# Minibinder against a dioxygenase beta subunit

The target is the beta subunit of a bacterial aromatic-ring-hydroxylating dioxygenase, possibly a single domain of it. Every structure and every effect described here is computed; nothing on this page comes from a binding experiment.

Target sequence: MIKREIAEDFLYMEARLIDQRKFCDWLELFTKDGIYWLPINENSKPKDHLSLIYDDDLRRRERIRRLELSPPSQAPFSSTLHVVSNVEVEAGDDDHDVVLHSVQMVYEIRGGDDRQFELGDARIFAARAEHRLRLHDTNWKIVLKRMVLLNRHIPIPNLTFII

The starting design is a 63-residue minibinder and serves as the first incumbent.

Starting design: MTALEYAKEVARQRYGDDPEAVELAFDALDEYYEEHEDEDGIKPPIDNAFWYVEDAAEARARQ

Folding the sequences together gives this model.
């Protein structure tokens, strides 16, 4: 089981990769069977409940392709800033597995060319995060990234970024 | 609320100022959820449905 400082460093590194749009590096944080999952509510299971996002490797890569390669000409890409807090470490099934819990706040601005688009207001997304990690050689990899939005408005708004 | 009902409400919020865009999105969503059953017991996620809506709209614009 890792110390909280190392768990925090991992989560801060992931947030930095996303916010700097280093998406290929972010994809490499996952195991081949890793899942990026946004359920509708805290107690959801994939087989019993609706998900906003449930990405295996192929869908994660397609999501990144859509974010990087072909934004609509009139839909500027999002700029994000992740704030990671309340980090707790839980032991996994064995000493090669660990579960990280955190609360994340994501500030998102649909940025634009300041000559052609107005700067949008910031949107704020709060989420409870669960990262299930497995040790591969000397590196921790994500087997599950589960984000549950604290959403007071149903349905959940369009997520054109990585949360 | 069903996945289709959820997706349609998202479409209203996304395209609500353009009734033709909303109608197009609803038609694409109806088709998507009719053609995509639960794979391995996992319900089709909302966000993937909107990839289908976008692709269908682009295909129609090219006809």
């Amino acid at each position: 089981m890792i110390k909280r400082e190392i768990a925090e460093d991992f989560l801060y590194m992931e947030a930095r990769l996303i916010d700097q749009r280093k998406f290929c590096d972010w994809l490499e944080l996952f195991t081949k069977d890793g899942i990026y999952w946004l359920p509708i509510n805290e107690n959801s299971k994939p087989k019993d409940h609706l998900s906003l996002i449930y990405d295996d490797d192929l869908r994660r890569r397609e999501r990144i392709r859509r974010l990087e390669l072909s934004p609509p000409s009139q839909a500027p890409f999002s700029s994000t800033l992740h704030v990671v807090s309340n980090v707790e470490v839980e032991a996994g099934d064995d000493d090669h597995d660990v579960v990280l819990h955190s609360v994340q706040m994501v500030y998102e601005i649909r940025g634009g060319d300041d000559r052609q688009f107005e700067l949008g207001d910031a949107r704020i997304f709060a989420a409870r995060a669960e990262h299930r990690l497995r040790l591969h050689d000397t590196n921790w990899k994500i087997v599950l990234k589960r984000m549950v939005l604290l959403n007071r408005h149903i349905p959940i708004p369009n997520l054109t970024f990585i949360i | 609320m069903t996945a289709l009902e959820y997706a349609k409400e998202v479409a209203r919020q996304r395209y609500g100022d353009d009734p033709e865009a909303v109608e197009l999105a609803f038609d694409a969503l109806d088709e998507y959820y009719e053609e995509h059953e639960d794979e391995d017991g996992i319900k089709p996620p909302i966000d993937n449905a909107f990839w289908y809506v976008e692709d269908a709209a682009e295909a129609r614009a090219r006809q």

The binder meets the target with three regions. Its first helix lies along the target's Leu50 and the loop from Arg152 to Leu159: Ala3 touches Leu50, Tyr6 touches Ile40, Leu50, Ile154 and Pro155, and Glu9, Val10 and Gln13 all meet Pro155. Further along, Arg14 hydrogen-bonds to Asn158. The binder's loop from Gly41 to Pro45 runs past the target's Pro46, His49, Ile53 and Tyr54. Its third helix starts against a target strand, where the backbones of Ile46 and Asp47 hydrogen-bond with those of the target's Ser51 and Leu52. Further along that helix, Trp51, Glu54 and Asp55 face a target helix rich in arginine (Arg59, Arg63, Arg66).

Each mutant below is built on the incumbent of the moment. Its mutations are carried forward only if it ranks higher.

## A3L + E9Y

Both mutations are on the first helix. Ala3 touches the target's Leu50, and Glu9 lies against Pro155. A3L enlarges an apolar side chain, while E9Y swaps an acid for an aromatic ring.

The mutant ranks lower, and the incumbent stays. Leu3 and Tyr9 keep the old contacts, but the neighbors suffer: Tyr6 loses Ile40 and Val10 loses Pro155. Perhaps the added bulk crowds this helix.

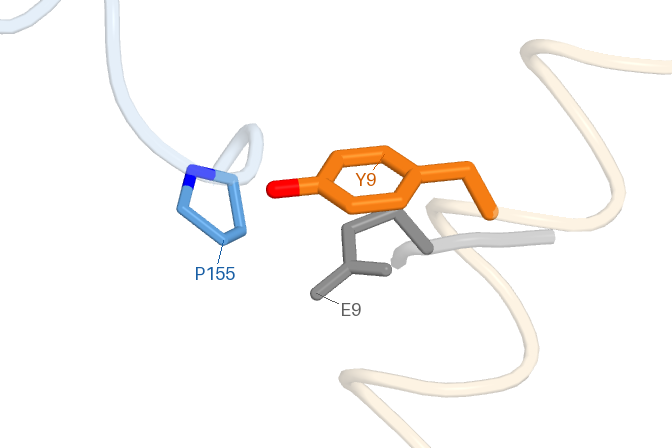
Close-up of E9Y beside the target's Pro155, with the old side chain in gray, the new one in orange and the target in blue. The close-ups each come from a single predicted structure, whose polar contacts are dashed; some don't hold up in repeat predictions, and the text doesn't count them.

## Q13K + P45L

Gln13, on the first helix, touches Pro155. Pro45, in the loop before the third helix, sits on the target's Ile53 and Tyr54. The mutations bring in a positive charge and a more flexible apolar side chain.

By the model, this mutant is far less likely to bind. Its placement on the target is too uncertain for new contacts to be read, so neither mutation can be singled out or the drop explained.

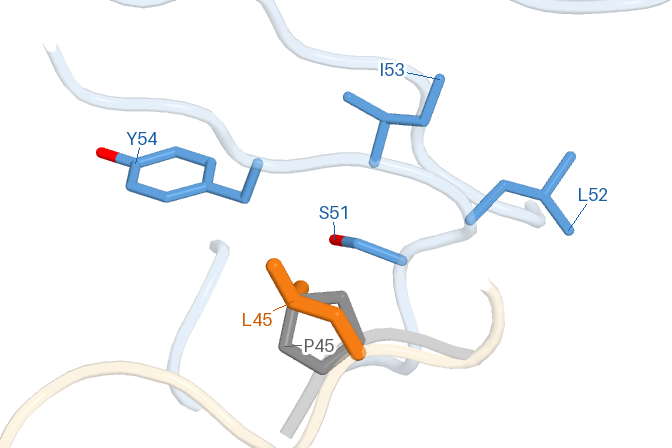
Close-up of P45L near the target's Ser51, Leu52, Ile53 and Tyr54.

## A3V + D47S + E54R

Ala3 again touches Leu50. Asp47 forms a salt bridge with the target's Arg63 and touches Ile53, besides its backbone hydrogen bond with Leu52. Glu54 forms a salt bridge with Arg66.

The combination is computed to be unfavorable, and the incumbent stays. Val3 still meets Leu50. Ser47 keeps the backbone bond and adds side-chain hydrogen bonds to Arg63 and to the backbone of Leu52, but it has no charge to offer. Arg54 finds no steady partner, plausibly because it carries the same charge as Arg66.

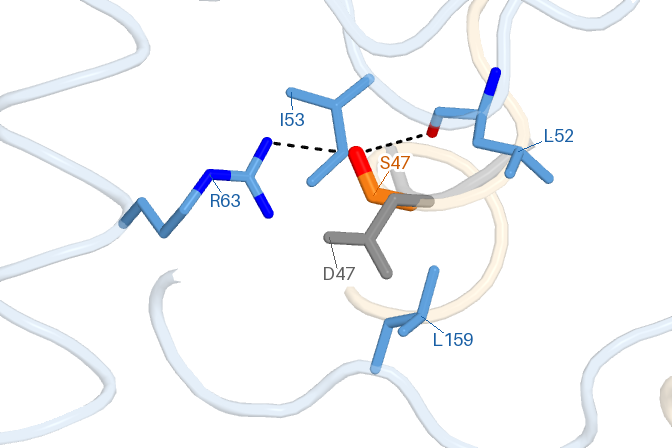
Close-up of D47S with the target's Leu52, Ile53, Arg63 and Leu159.

## R14Y + D47E + D55K

Arg14 hydrogen-bonds to the target's Asn158, Asp47 pairs with Arg63, and Asp55 pairs with Arg66. R14Y removes a positive charge, D47E lengthens an acid, and D55K reverses a charge.

This mutant ranks far lower. No dependable placement emerges, so the contacts cannot explain the result. One likely contributor is D55K, which would set a positive charge near Arg66.

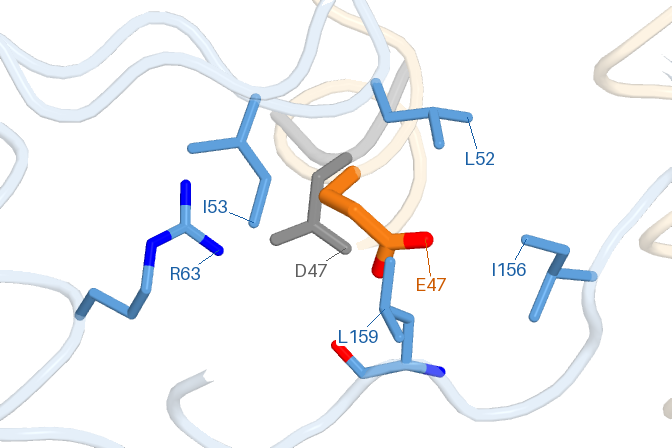
Close-up of D47E with the target's Leu52, Ile53, Arg63, Ile156 and Leu159.

## E39D + D40N

These neighbors lie in the loop leading to the third helix. Glu39 has no steady contact with the target, and Asp40 only grazes Lys47. One mutation shortens an acid; the other removes a charge.

The mutant ranks level with the incumbent, which is kept. Asp39 still has no steady partner and Asn40 still only grazes Lys47, though Pro45 now also reaches Ser51. With so little contact at either position, a neutral result is unsurprising.

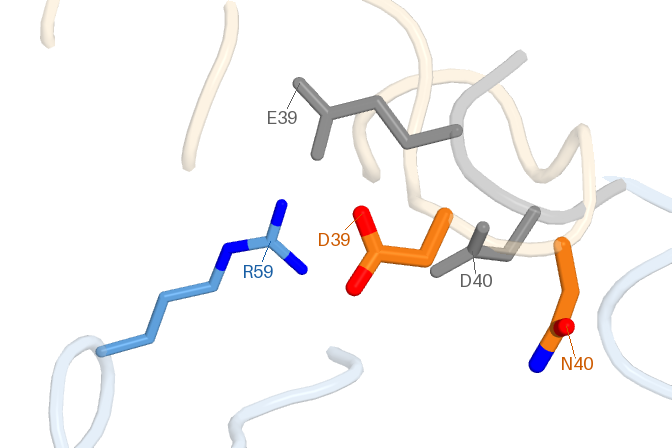
Close-up of D40N and E39D, with the target's Arg59 drawn.

## G41H + W51F

Gly41 makes slight contact with the target's Pro46 and Lys47. Trp51, on the third helix, covers Glu62, Arg63 and Arg66. G41H adds a side chain where there was none, and W51F trades a large aromatic for a smaller one.

The model places this mutant lower than the incumbent. His41 grazes only Lys47. Phe51 keeps Arg63 and Arg66 but loses Glu62, as might be expected of a smaller ring. Asn48 gains a hydrogen bond to Arg63, which does not make up the difference.

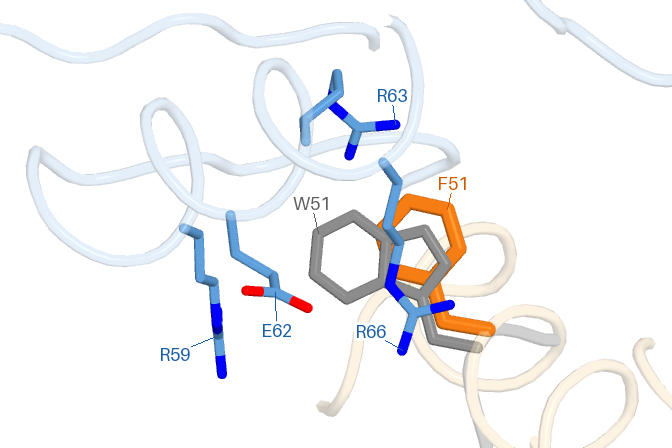
Close-up of W51F facing the target's Arg59, Glu62, Arg63 and Arg66.

## I42L + P45Q

Both mutations are in the loop before the third helix. Ile42 touches the target's Pro46 and Tyr54, and Pro45 touches Ile53 and Tyr54. I42L keeps an apolar side chain of similar size, while P45Q introduces a polar, more flexible one.

The pair is computed to be strongly unfavorable. The modelled placement is again unreliable, which leaves no contacts to interpret. A polar glutamine may suit the surface near Ile53 poorly, but this mutant cannot test that alone.

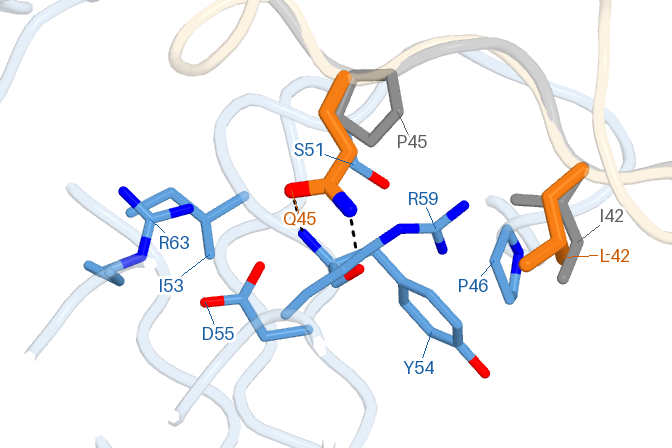
Close-up of P45Q and I42L with the target's Pro46, Ser51, Ile53, Tyr54, Asp55, Arg59 and Arg63.

## E9A + F50M

Glu9 lies against the target's Pro155. Phe50, on the third helix, has no steady contact with the target. E9A removes a charge and most of a side chain; F50M replaces an aromatic ring with a flexible apolar chain.

This mutant ranks higher and becomes the incumbent, so both mutations are carried forward. Ala9 still touches Pro155, and Met50 still touches nothing steadily. Nearby, Tyr6 exchanges Leu50 for Leu52 and gains a side-chain hydrogen bond to the backbone of Arg152, while Val10 reaches Pro157. A small, uncharged residue plausibly suits Pro155 better than an acid, but the share due to F50M is unknown.

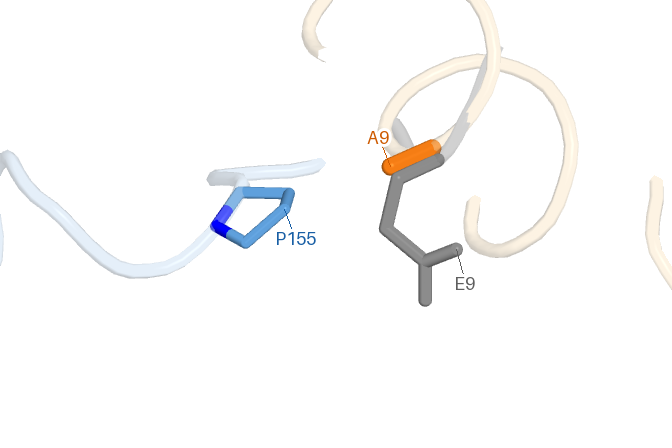
Close-up of E9A beside the target's Pro155.

## I42V + I46A + D55E

In the new incumbent, Ile42 only grazes Pro46. Ile46 touches Leu52 and shares a backbone hydrogen bond with Ser51. Asp55 pairs with Arg66.

The mutant ranks far lower. Val42 now touches Lys47, and Glu55 keeps the salt bridge. Ala46 keeps the backbone bond but no longer reaches Leu52, and Arg14 loses its hydrogen bond to the backbone of Pro157. The short alanine probably leaves Leu52 poorly covered.

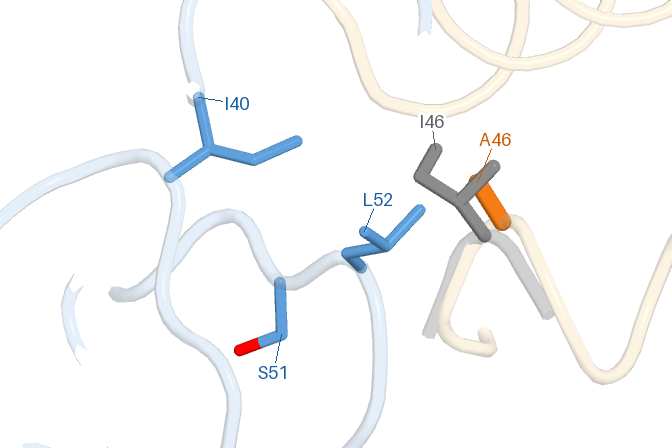
Close-up of I46A with the target's Ile40, Ser51 and Leu52.

## D40A + W51E + D55Y

Asp40 has no steady partner here. Trp51 spans Arg59, Glu62, Arg63 and Arg66, and Asp55 pairs with Arg66. The mutations remove one acid, put another in place of the tryptophan, and turn Asp55 into an aromatic.

By the model, this mutant is less likely to bind. Glu51 forms salt bridges with Arg59 and Arg66, but it also sits close to the like-charged Glu62 and gives up Arg63. Tyr55 has no steady contact, and Arg14 loses Asn158. New charge pairs apparently do not replace the tryptophan's broad coverage.

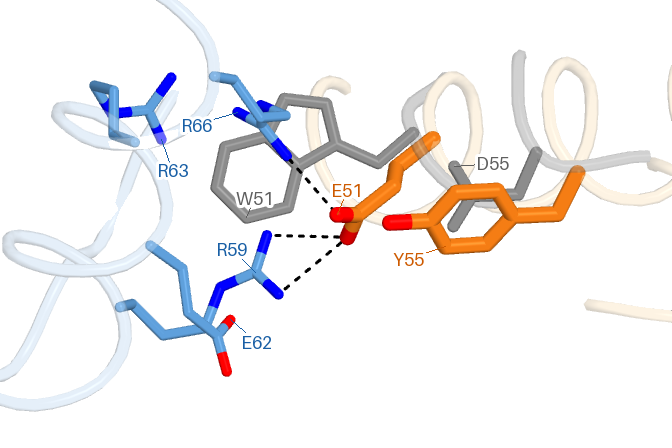
Close-up of W51E and D55Y facing the target's Arg59, Glu62, Arg63 and Arg66.

## A9V + R14L

Ala9 touches Pro155. The side chain of Arg14 hydrogen-bonds to Asn158 and to the backbone of Pro157. A9V adds a little bulk; R14L removes both charge and hydrogen-bonding ability.

The result is a far lower rank. Val9 keeps Pro155, but Leu14 only brushes Pro157 and Asn158. New contacts from Ala3, Gln13 and Lys43 do not compensate. The likeliest reason is that leucine's side chain cannot form the lost hydrogen bonds.

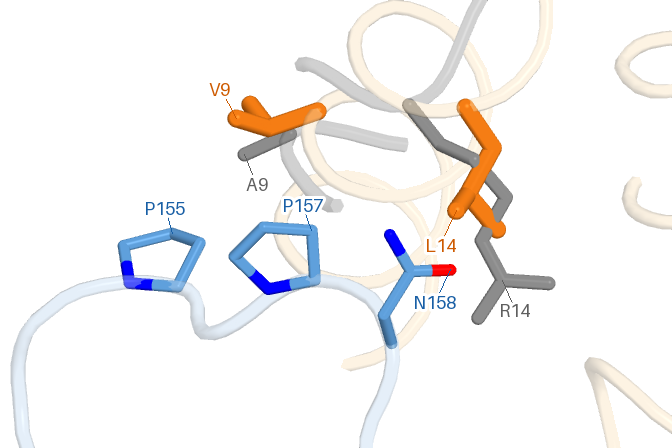
Close-up of R14L and A9V with the target's Pro155, Pro157 and Asn158.

## I46Y + D55N

Ile46 covers Leu52 and Asp55 pairs with Arg66, as before. I46Y brings a larger aromatic to the start of the third helix, and D55N keeps the size of the acid but drops its charge.

The model rates this mutant far less likely to bind and gives no trustworthy placement. Tyrosine may be too large for the space isoleucine fills, and asparagine cannot form a salt bridge, but the two effects cannot be separated.

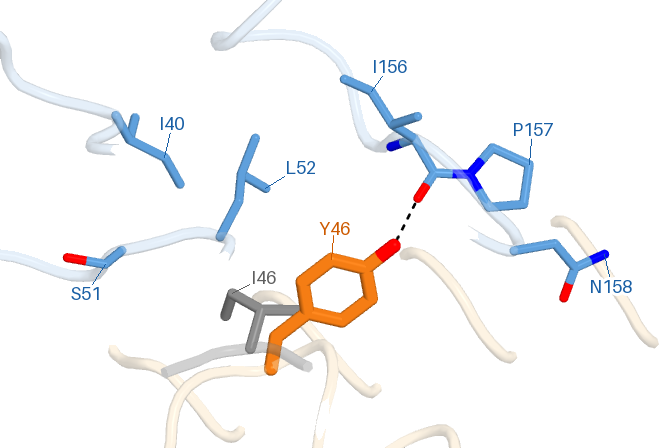
Close-up of I46Y with the target's Ile40, Ser51, Leu52, Ile156, Pro157 and Asn158.

## M1Y + Y6R + I42L

Met1 grazes Leu50, and Ile42 grazes Pro46. Tyr6 is far more engaged: it touches Ile40, Leu52 and Pro155, and its side chain hydrogen-bonds to the backbones of Arg152 and Ile154.

This combination is computed to be strongly unfavorable. Tyr1 has no steady contact, while Leu42 touches Pro46 and Lys47. Arg6 meets Ile40 and Leu50 but loses both hydrogen bonds, along with Leu52 and Pro155. A charged side chain is probably a poor match for this largely apolar patch.

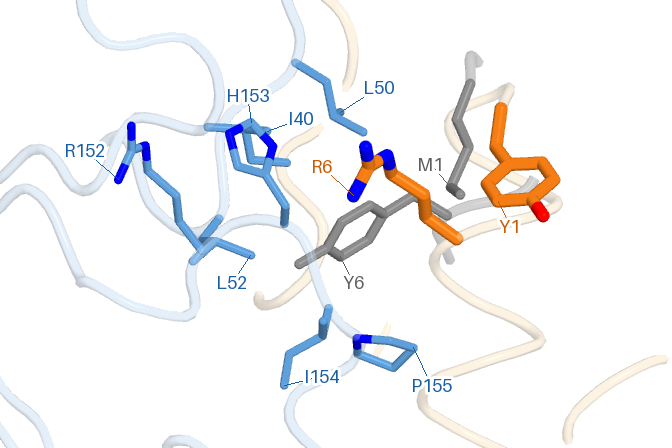
Close-up of Y6R and M1Y with the target's Ile40, Leu50, Leu52, Arg152, His153, Ile154 and Pro155.

## A3L + D47E

Ala3 now only grazes Leu50. Asp47 pairs with Arg63, touches Ile53 and holds its backbone bond with Leu52. Each mutation lengthens a side chain while keeping its character.

The mutant ranks far lower. Leu3 makes fuller contact with Leu50. Glu47 keeps the backbone bond but loses Arg63, and instead lies against Leu52, Ile53 and Leu159. An acid without its partner, among apolar side chains, is a plausible cost.

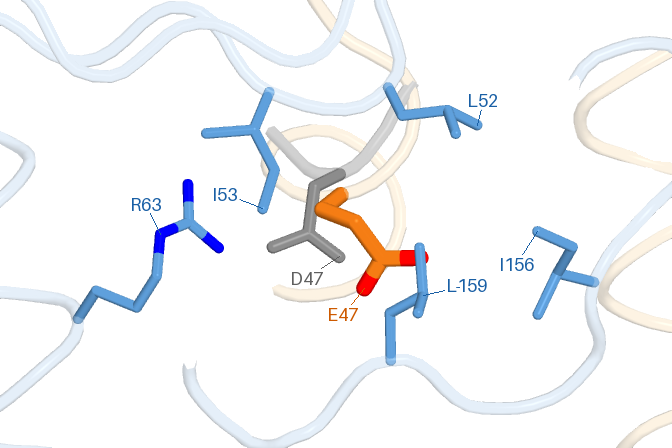
Close-up of D47E with the target's Leu52, Ile53, Arg63, Ile156 and Leu159.

## Y6F + V10I + N48Y

Tyr6 holds the contacts and two hydrogen bonds described above. Val10 touches Pro155 and Pro157, and Asn48 hydrogen-bonds to Arg59. Y6F removes only a hydroxyl; the other two mutations add bulk.

Far less likely to bind, says the model. Phe6 touches only Ile40, Ile10 moves to Ile156, and Tyr48 rests on Arg59 without the hydrogen bond. Phenylalanine has no hydroxyl with which to keep Tyr6's hydrogen bonds, which may be part of the loss.

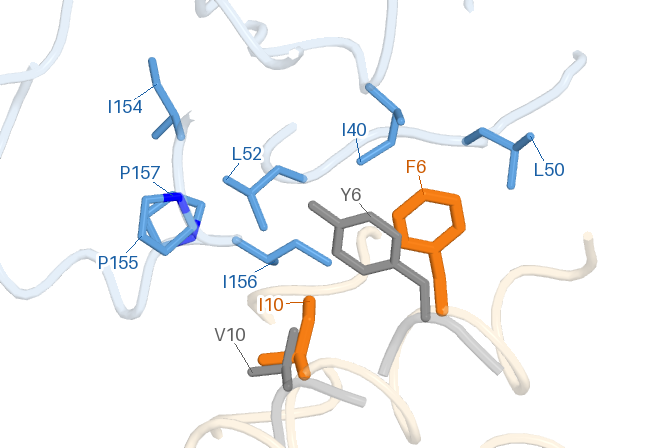
Close-up of Y6F and V10I with the target's Ile40, Leu50, Leu52, Ile154, Pro155, Ile156 and Pro157.

## A9W + D40K + E54R

Ala9 touches Pro155, Asp40 has no steady contact, and Glu54 pairs with Arg66. The mutations introduce one very large aromatic and two positive charges.

The mutant ranks far lower. Trp9 still meets Pro155, but Tyr6 loses Leu52 and both hydrogen bonds. Lys40 grazes Lys47, and Arg54 gives up Arg66 for slight contacts with Pro72, Ala75, Asn158 and Thr160. Losing the acid opposite Arg66 is one likely cost.

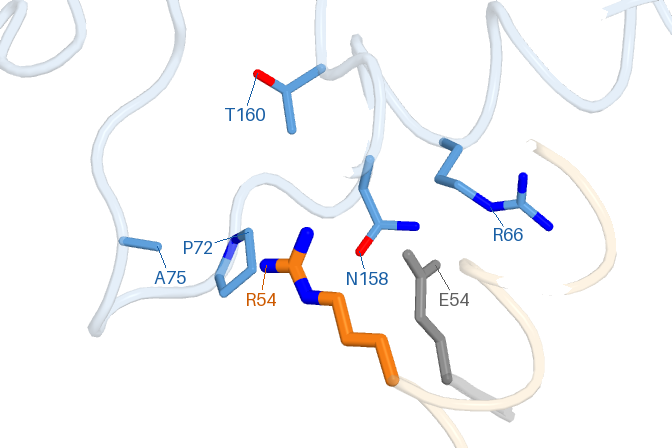
Close-up of E54R with the target's Arg66, Pro72, Ala75, Asn158 and Thr160.

## Y6V + V10M + N48W

The same three positions as in Y6F + V10I + N48Y change again, from the same starting contacts. Valine is much smaller than tyrosine and has no polar group, while methionine and tryptophan are larger than what they replace.

This too is computed to be strongly unfavorable. The whole binder shifts on the target. Val6 only grazes Leu50 and Ile156, Met10 touches Ile156, and Trp48 meets Arg59, Glu62 and Asp55. Ala9 loses Pro155, and Arg14 loses both hydrogen bonds. Valine is probably too small to fill tyrosine's place.

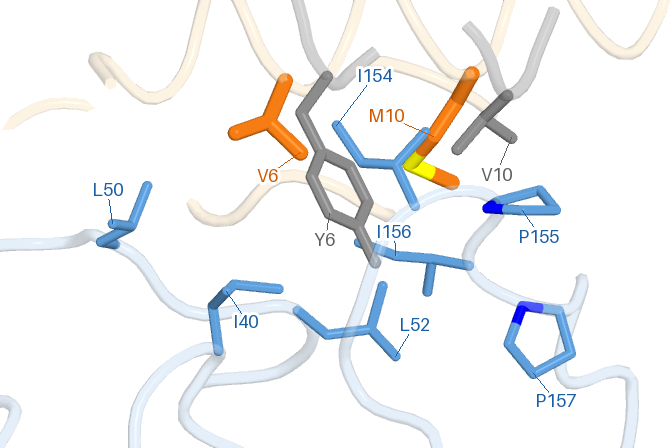
Close-up of Y6V and V10M with the target's Ile40, Leu50, Leu52, Ile154, Pro155, Ile156 and Pro157.

## Y6F + D47Q + W51F

Tyr6 combines apolar contact with two hydrogen bonds, Asp47 pairs with Arg63, and Trp51 spans Arg59 to Arg66. Each mutation keeps roughly the same shape while removing a hydroxyl, a charge or part of a ring system.

The mutant ranks lower. Phe6 touches Ile40, Leu50, His153, Ile154 and Pro155, but both hydrogen bonds are gone. Gln47 lies against Leu52, Ile53 and Leu159 without the salt bridge, and Phe51 keeps only Arg63 and Arg66. Lost polar interactions are a reasonable explanation, shared among the three.

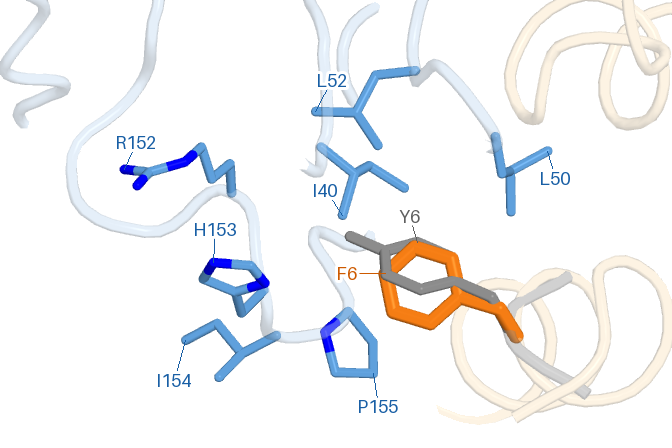
Close-up of Y6F with the target's Ile40, Leu50, Leu52, Arg152, His153, Ile154 and Pro155.

## I42V + K43N + D47F

Ile42 grazes Pro46, and Lys43 has no steady contact. Asp47 has its salt bridge with Arg63, its contact with Ile53 and its backbone bond with Leu52. D47F exchanges the acid for a large apolar ring.

This mutant ranks higher and replaces the incumbent, with all three mutations carried forward. Val42 touches Tyr54, and the side chain of Asn43 hydrogen-bonds to the backbones of Lys47 and His49. Phe47 keeps the backbone bond and covers Leu52, Ile53, Ile156, Asn158 and Leu159, while Asn48 now hydrogen-bonds to Arg63. The ring plausibly suits this mostly apolar patch, though the gain belongs to the trio.

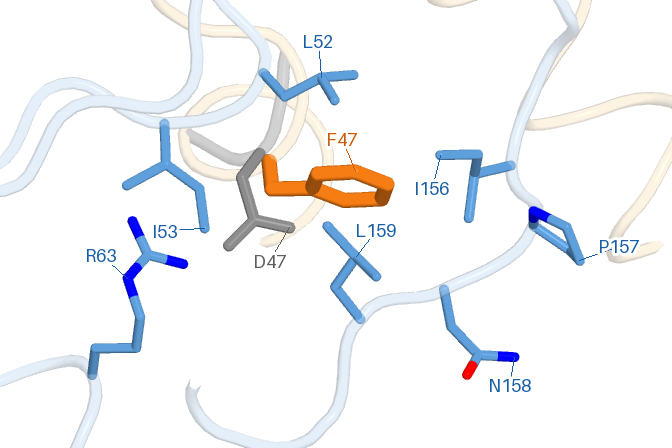
Close-up of D47F with the target's Leu52, Ile53, Arg63, Ile156, Pro157, Asn158 and Leu159.

## The overall best

The best design is the last incumbent, carrying E9A, F50M, I42V, K43N and D47F. It ranks far higher than the starting design, and its modelled interface is confident.

Final design: MTALEYAKAVARQRYGDDPEAVELAFDALDEYYEEHEDEDGVNPPIFNAMWYVEDAAEARARQ

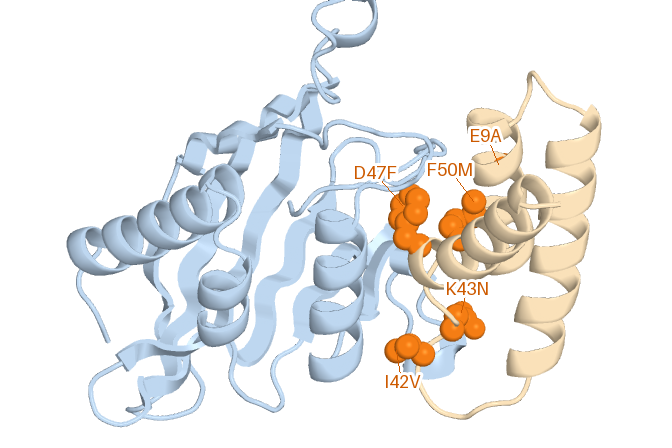
The whole final complex, with the target in pale blue, the binder in pale orange and the side chains that differ from the start as orange spheres.

## What this target wants from a binder

On the first helix, the predictions favor tyrosine at position 6, where it combines apolar contact with hydrogen bonds to the target's loop backbone; phenylalanine, valine and arginine all appear in lower-ranking mutants. Position 9 favors small and uncharged: alanine is in the best design, while valine, tyrosine and tryptophan all come with losses. Keep Val10, and keep Arg14 for its hydrogen bonds around Pro157 and Asn158.

In the loop, Pro45 looks worth keeping. Val42 and Asn43 belong to the best design, but I42V also occurs in a mutant that ranks far lower, so its effect depends on its company or is small.

On the third helix, Ile46 should stay a mid-sized apolar residue. Position 47 favors a large aromatic ring over the apolar patch from Leu52 to Leu159; serine, glutamine and glutamate all rank lower there, in combinations. Trp51 is preferred to phenylalanine or glutamate. Opposite Arg66, the predictions favor acids at 54 and 55, and positive charges there are best avoided.

Most of these mutations are tested together, so each lesson is a lean, not a proof. The broad pattern is apolar and aromatic side chains against the strand and loop, acids and a tryptophan against the arginine-rich helix, and little added bulk on the first helix.